Client: How does a nanobody grip a site where aromatic and aliphatic side chains lie among charged ones? The target is a MmcQ/YjbR family DNA-binding protein from Myxococcota.

Target sequence: MAAPRKTDKTADALRERALEYPETEEHFPWGERAIKVKGKVFLFLRADKTGLGLSLKLPLSGPDALREDFAEPTGYGLGKSGWVSFRFAPTVTPPTARLLGWLDESFRAVAPKTLVASLPPAKAPPQKRAAAKKAPAKKAATKAKRTAATKAPRR

Starting nanobody: QVQLVESGGGLVQAGGSLRLSCGASGTISKPIMAGWYRQASGKQRELVASIFINGGPSYADSVKGRFTISRDNAKNTVYLQMNSLKPEDTAVYYCKADLLRDNKLNEYWGQGTQVTVSS

Here is the predicted structure of the unmutated complex.
């Protein structure tokens, strides 16, 4: 039995987190996953044996995200509106924490302002660790990582 | 408003080939999802092939290996190459496209083009 792909694990994390936001629902236009808030899409997501593909609206982090070789402006003119598309081969471990932070930005960019105002403030972007090029054993000291994502806090 | 126009349908012998085209008219945002549905007489409309911004083409099992969807973004046109046609492929073929405007998906359908495969 083959182990789940890392791209499948990341896709599951993105899907689960996206549906934890208020007023969200999952749709499958053409059999492809789109997650909406109040009728507007903030996540397009595909994961299969060819890898992981997703698109997010990133009006703030778009330029930084586009420095990565796994990111490109979303095609068909959507890049001018701040949409960024991400691709990962099935053998790659995607940067799940970074993608979850970008997911939070996408939700907040798309959702109604009154709904966003009812959420906890967005956290600062995750720091790049000086040792990120190696496994982050000592990075446990950079704390709060377990709560850096937008967990459903008590209101 | 965007109108989708299909062309390339017709009558063909079993084993033959056809190429369907779907172009858009009017004021256009480029679609993020596009593809083909078909409806045989007395049956439900079914998805045949689609092309999506985050991945490669996708096909119904019944056409996999015989049909190829492609897109020419410069011409804003979607194609369906249909090879090794069978009588079971007889149907009206509809182009569909989804555009994202103000982060909402807006779907558009063509009027359909008849494909008839004779045995």
């Amino acid at each position: 039995m083959a182990a789940p792909r890392k791209t499948d694990k990341t896709a599951d994390a993105l899907r689960e987190r996206a549906l934890e936001y208020p007023e969200t629902e999952e749709h499958f236009p053409w059999g492809e996953r789109a997650i909406k808030v109040k009728g507007k899409v903030f996540l397009f997501l595909r994961a299969d044996k060819t890898g992981l593909g997703l698109s997010l609206k990133l009006p703030l982090s778009g330029p930084d995200a586009l420095r990565e070789d796994f990111a490109e402006p979303t095609g068909y003119g959507l890049g001018k509106s701040g949409w960024v598309s991400f691709r990962f081969a099935p053998t790659v471990t995607p940067p799940t924490a970074r993608l979850l932070g970008w997911l939070d930005e996408s939700f907040r960019a798309v959702a109604p302002k009154t709904l966003v105002a009812s959420l906890p403030p967005a956290k600062a972007p995750p720091q790049k660790r000086a040792a990120a090029k190696k496994a982050p054993a000592k990075k446990a000291a950079t704390k709060a990582k377990r709560t850096a994502a937008t967990k459903a806090p008590r209101r | 408003q965007v109108q989708l126009v299909e062309s390339g349908g017709g009558l063909v012998q079993a084993g033959g080939s056809l190429r369907l085209s779907c172009g858009a008219s009017g004021t256009i945002s480029k679609p993020i999802m596009a593809g083909w549905y078909r409806q045989a007489s007395g049956k439900q409309r079914e998805l045949v092939a689609s092309i999506f911004i985050n991945g490669g083409p996708s096909y119904a099992d019944s056409v996999k290996g015989r049909f190829t969807i492609s897109r020419d973004n410069a011409k804003n046109t979607v194609y369906l190459q249909m090879n090794s046609l069978k009588p079971e492929d007889t149907a009206v073929y509809y182009c569909k496209a989804d555009l994202l405007r103000d982060n909402k998906l807006n779907e558009y359908w063509g009027q359909g083009t008849q494909v008839t495969v004779s045995s």

Consultant: It has to cover greasy surface without stranding polar groups. Every structure and effect here is predicted, and none rests on a binding measurement. Numbering runs sequentially along each chain, with no antibody scheme.

Client: Each round mutates the current lead, initially the starting nanobody. What about F52W with N103R?

Consultant: The pair is computed to be strongly unfavorable. Originally, CDR2's Phe52 touches target Glu32 and Phe44, while CDR3's Asn103 hydrogen-bonds to target Val41, Lys57 and Trp83. The variant has no reliable pose, so crowding by either larger residue is only a guess.

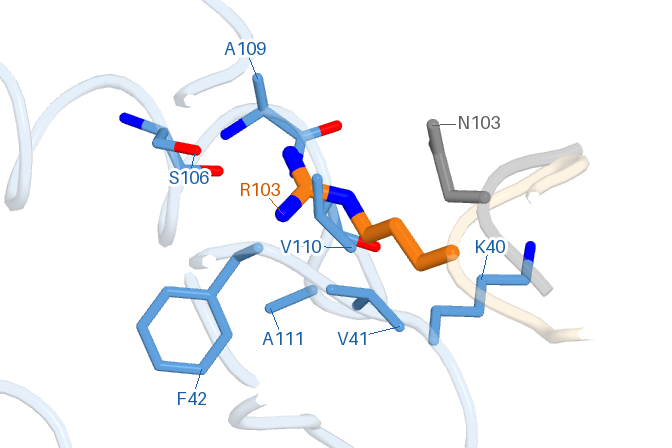
N103R, overlaid on the earlier pose near target Lys40, Val41 and Val110, with the old side chain gray, the new orange and target residues blue. The close-ups each come from a single predicted structure, whose polar contacts are dashed; the text counts only contacts that most of the models share.

Client: And F52L alone?

Consultant: That is computed to be favorable and becomes the current lead. Leu52 trades target Glu32 and Phe44 for Trp30, and neighboring Ile53 shifts from target Tyr76 to Phe44. The smaller hydrophobe may let CDR2 settle better.

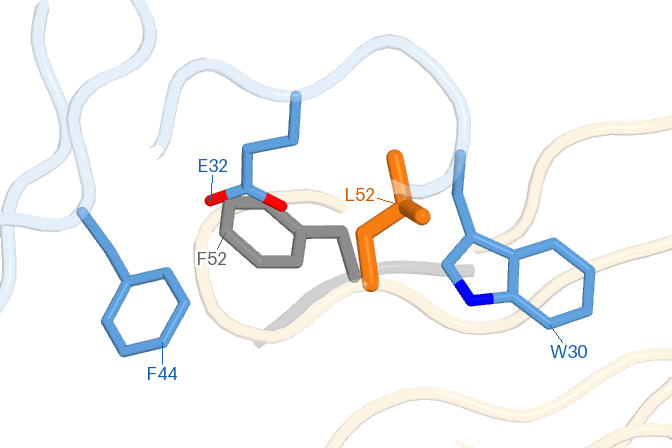
F52L with target Trp30, Glu32 and Phe44.

Client: What does D102L do in CDR3?

Consultant: It is computed to be neutral, so Asp102 stays. Leucine gives up the salt bridge to target Lys40 and only grazes that residue, suggesting the ion pair contributes little.

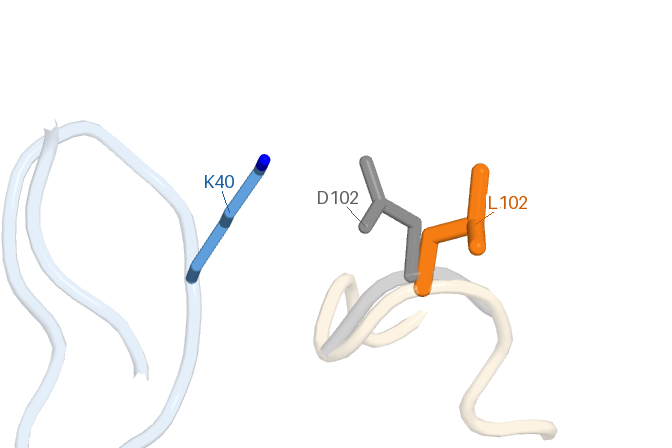
D102L with target Lys40.

Client: N54L with K104R?

Consultant: Together they are computed to be favorable, and both carry forward. The binder's Leu54 loses asparagine's side-chain hydrogen bonds but rests against target Glu32, Phe44, Leu45, Arg46, Gly53 and Leu54, its backbone bonding to Glu32 and Arg87. CDR3's Arg104 keeps contact with target Lys40 and adds a bond to the Lys38 backbone. Broader nonpolar coverage could explain the gain, though neither mutation is isolated.

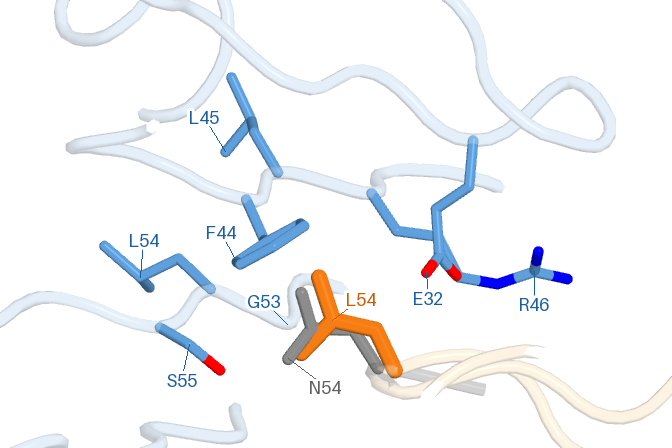
N54L with target Glu32, Phe44, Leu45 and Arg46.

Client: P31L with G55S?

Consultant: This combination is computed to be favorable, and the current lead takes both. CDR1's position 31 only brushes target Tyr76 before and after. The binder's Ser55 keeps glycine's backbone bond to target Glu32 and adds one from its hydroxyl, while Leu52 gains a backbone bond to target Tyr76. These bonds plausibly help, but the credit cannot be divided.

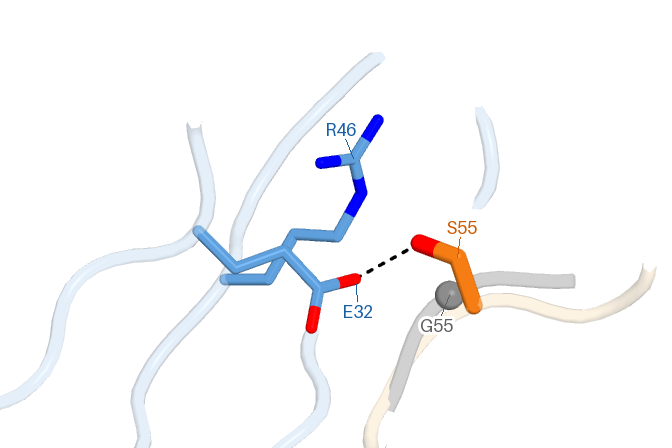
G55S with target Glu32 and Arg46.

Client: I32V and S58N?

Consultant: They are computed to make little difference and are not kept. Shortening CDR1's Ile32 loses target Phe44 and Tyr76 but retains Leu78, apparently at little cost. CDR2's position 58 has no lasting contact either way.

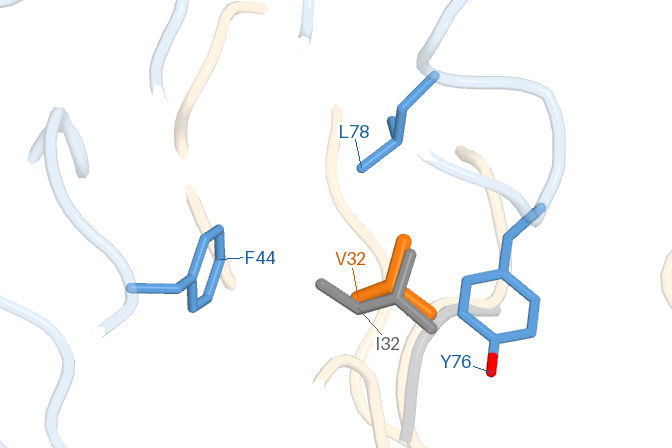
I32V with target Phe44, Tyr76 and Leu78.

Client: G35Q with K96R?

Consultant: The result is computed to be strongly unfavorable. Gln35 in CDR1 presses on target Trp30, which glycine hardly reached, and Arg96 in CDR3 touches it as lysine did. The binder's Tyr37 and Ser50 lose that ring, so added bulk may displace it.

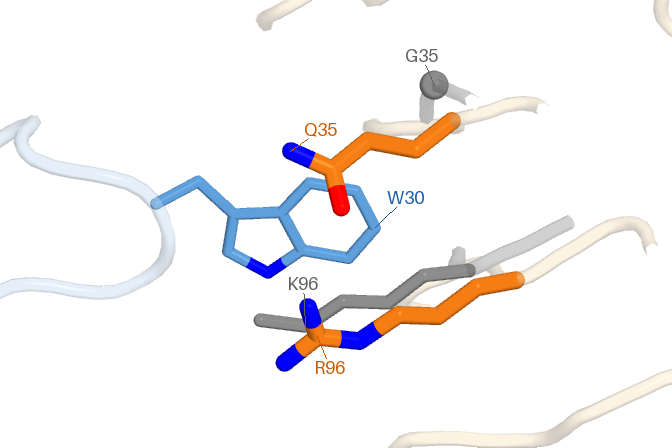
K96R and G35Q with target Trp30.

Client: L54S with S55R?

Consultant: These are computed to be unfavorable. Arg55 replaces serine's hydrogen bonds with salt bridges to target Glu32 and Asp48, but Ser54 keeps only Glu32 and Arg46 of leucine's target partners. The ion pairs seemingly cannot repay the lost packing.

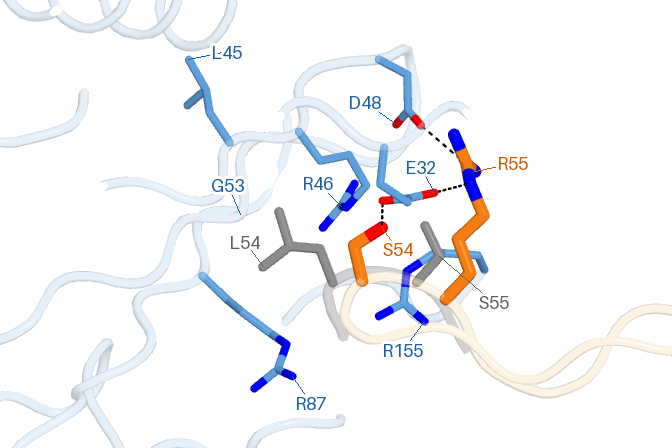
L54S and S55R with target Glu32, Arg46 and Asp48.

Client: L54N with D102H?

Consultant: That pairing is also computed to be unfavorable. Asn54 hydrogen-bonds to target Ser55 and the Phe44 backbone but covers less surface, and His102 loses the bridge to target Lys40. Since D102L was neutral, position 54 is the likelier cause.

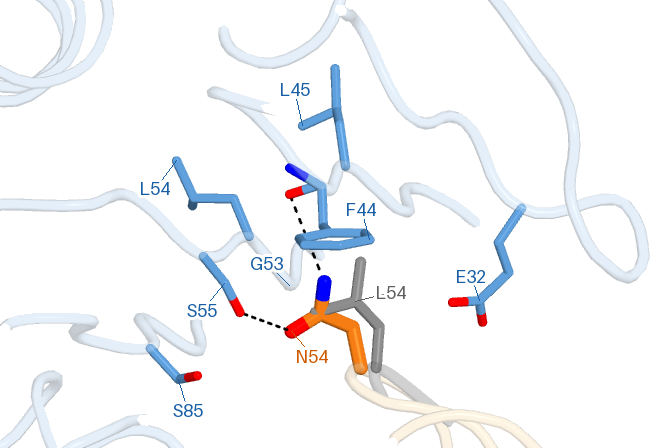
L54N with target Phe44, Leu45 and Ser55.

Client: L54V with S55A?

Consultant: The change is computed to be unfavorable. Val54 retains most of leucine's contacts but misses target Leu45. Ala55 touches target Arg46 but has no hydroxyl for Glu32. Either loss could matter.

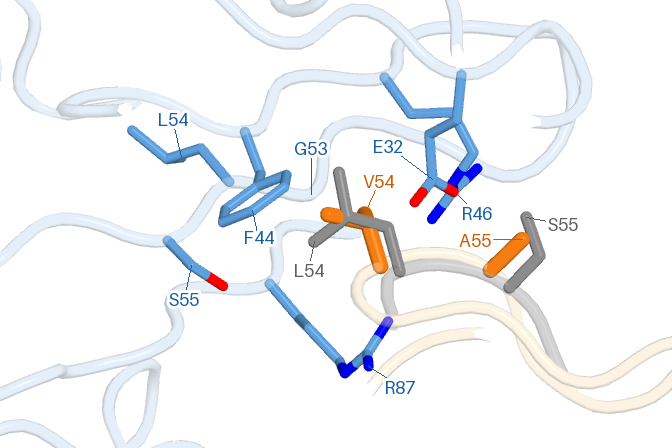
L54V and S55A with target Glu32, Phe44 and Arg46.

Client: M33E and I53L?

Consultant: They are computed to be unfavorable. CDR1's Met33 lies against target Pro29, Trp30 and Phe44; glutamate keeps only Trp30 and approaches the like-charged Glu32. Leu53 loses target Thr74, and CDR2's backbone bonds to Glu32 and Tyr76 disappear. Repulsion may contribute, as may the altered branching.

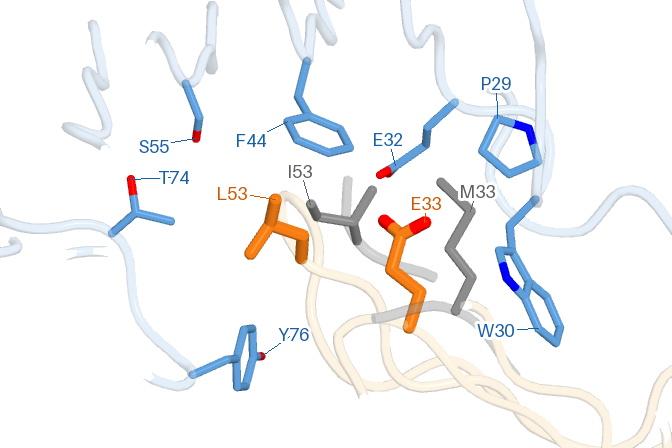
I53L and M33E with target Trp30, Glu32, Phe44 and Thr74.

Client: S50N with N103D?

Consultant: Their effect is computed to be neutral, leaving the current lead unchanged. CDR2's position 50 still touches target Trp30. Asp103 preserves asparagine's bonds to target Val41 and Trp83 and pairs with Lys57, while Asp102 loses target Lys40, perhaps an even trade.

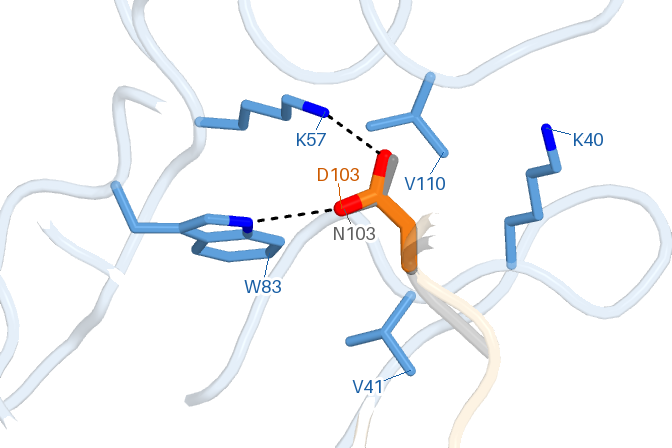
N103D with target Val41, Lys57 and Trp83.

Client: M33I with I53W?

Consultant: This is computed to be strongly unfavorable. Trp53 reaches target Ser55 and Leu78, beyond isoleucine's range, but the binder's positions 32 and 33 both lose target Phe44. The large ring may intrude on their packing, or Ile33 may lack methionine's reach.

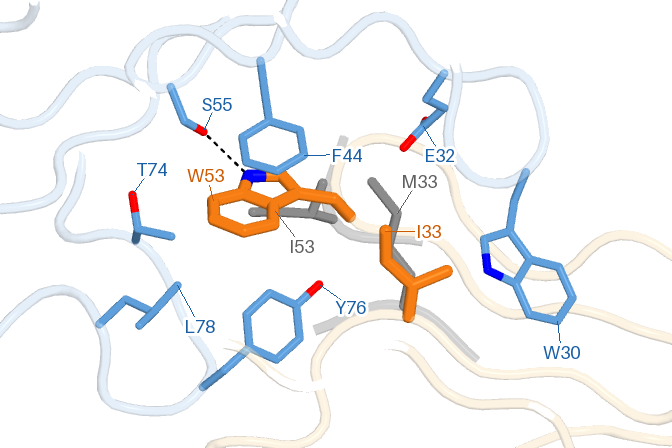
I53W and M33I with target Trp30, Phe44, Ser55 and Leu78.

Client: G35Y and R104E?

Consultant: These too are computed to be strongly unfavorable. Tyr35 meets target Pro29, and the binder's Met33 loses Trp30. Glu104 scarcely reaches target Lys40, which arginine lay against, so the opposite charge finds no salt bridge. Crowding at 35 would fit the G35Q round, although both cases involve another mutation.

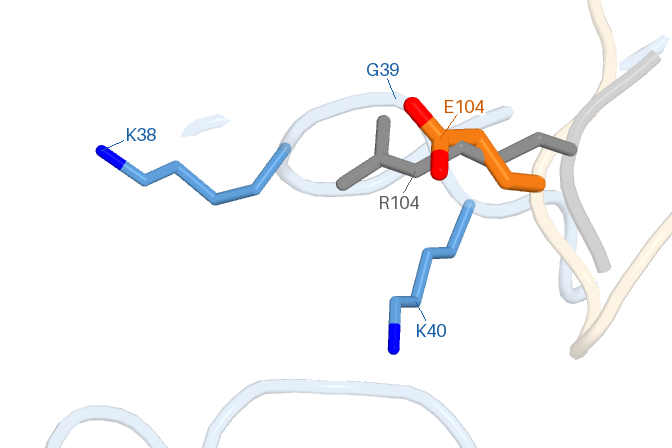
R104E with target Lys38, Gly39 and Lys40.

Client: D98S with L105K, both in CDR3?

Consultant: The outcome is computed to be strongly unfavorable. Ser98 lacks aspartate's hydrogen bond to target Trp30, and Lys105 abandons leucine's contact with target Pro29, merely skimming Lys36. Both losses probably loosen the hold on that target loop.

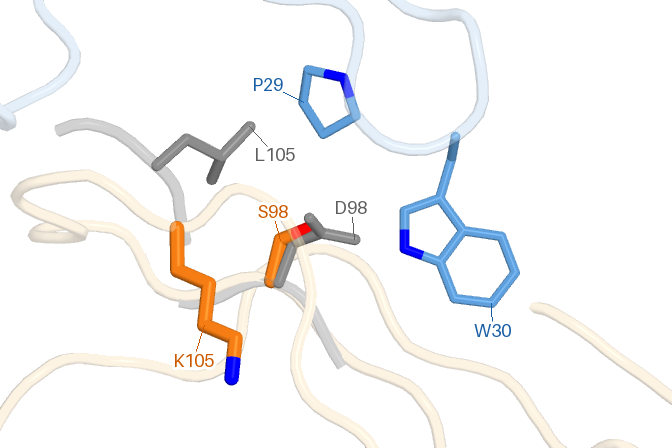
L105K and D98S near target Pro29 and Trp30, with the old binder overlaid on the new pose.

Client: L54K by itself?

Consultant: It is computed to be unfavorable. Lysine hydrogen-bonds to target Ser55 and Ser85, but loses leucine's packing on Phe44 and Leu45 and puts positive charge near Arg87. This isolated change supports a preference for an uncharged hydrophobe.

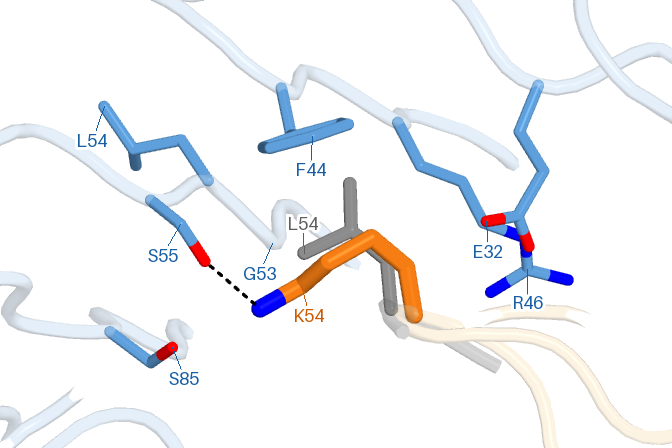
L54K with target Phe44, Ser55 and Ser85.

Client: L100F with N103Q?

Consultant: They are computed to be neutral and are not adopted. CDR3's Phe100 adds target Val41, Phe44 and Trp83 to leucine's Leu78 contact, while Gln103 touches Trp83 without asparagine's hydrogen bond. The contacts do not settle why no gain follows.

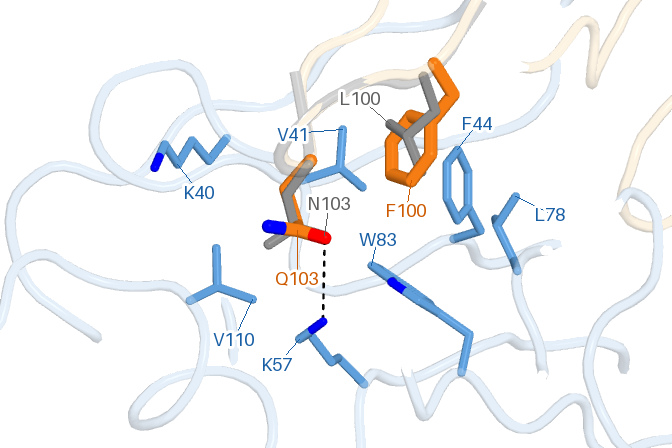
N103Q and L100F with target Val41, Phe44, Leu78 and Trp83.

Client: Which design comes out best overall?

Consultant: The one carrying P31L, F52L, N54L, G55S and K104R. It is computed to be far more favorable than the start, with a confidently predicted interface.

Final nanobody: QVQLVESGGGLVQAGGSLRLSCGASGTISKLIMAGWYRQASGKQRELVASILILSGPSYADSVKGRFTISRDNAKNTVYLQMNSLKPEDTAVYYCKADLLRDNRLNEYWGQGTQVTVSS

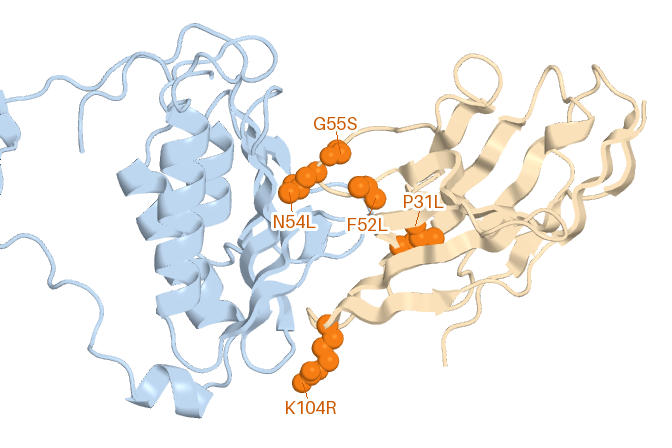
The final complex, with the target pale blue, the binder pale orange and side chains differing from the start as orange spheres.

Client: What does this target want from a binder?

Consultant: The predictions favor medium-sized hydrophobes in CDR2: Leu52 against target Trp30, Ile53 against Phe44 and Tyr76, and above all Leu54 across Phe44, Leu45 and Arg46. Beside them, a small hydrogen-bond donor at 55 suits target Glu32. Around target Pro29 and Trp30, they favor keeping the binder's Met33, Asp98 and Leu105, with glycine leaving room at 35. Position 103 holds the target's Val41 backbone and seems to accept asparagine, aspartate or glutamine.

The things to avoid, mostly inferred from paired mutations, are bulk at 35, tryptophan at 52 or 53, charge at 33 or 105, and shorter, polar or charged residues at 54. Salt bridges offer little predicted return here and should not come at the expense of nonpolar packing.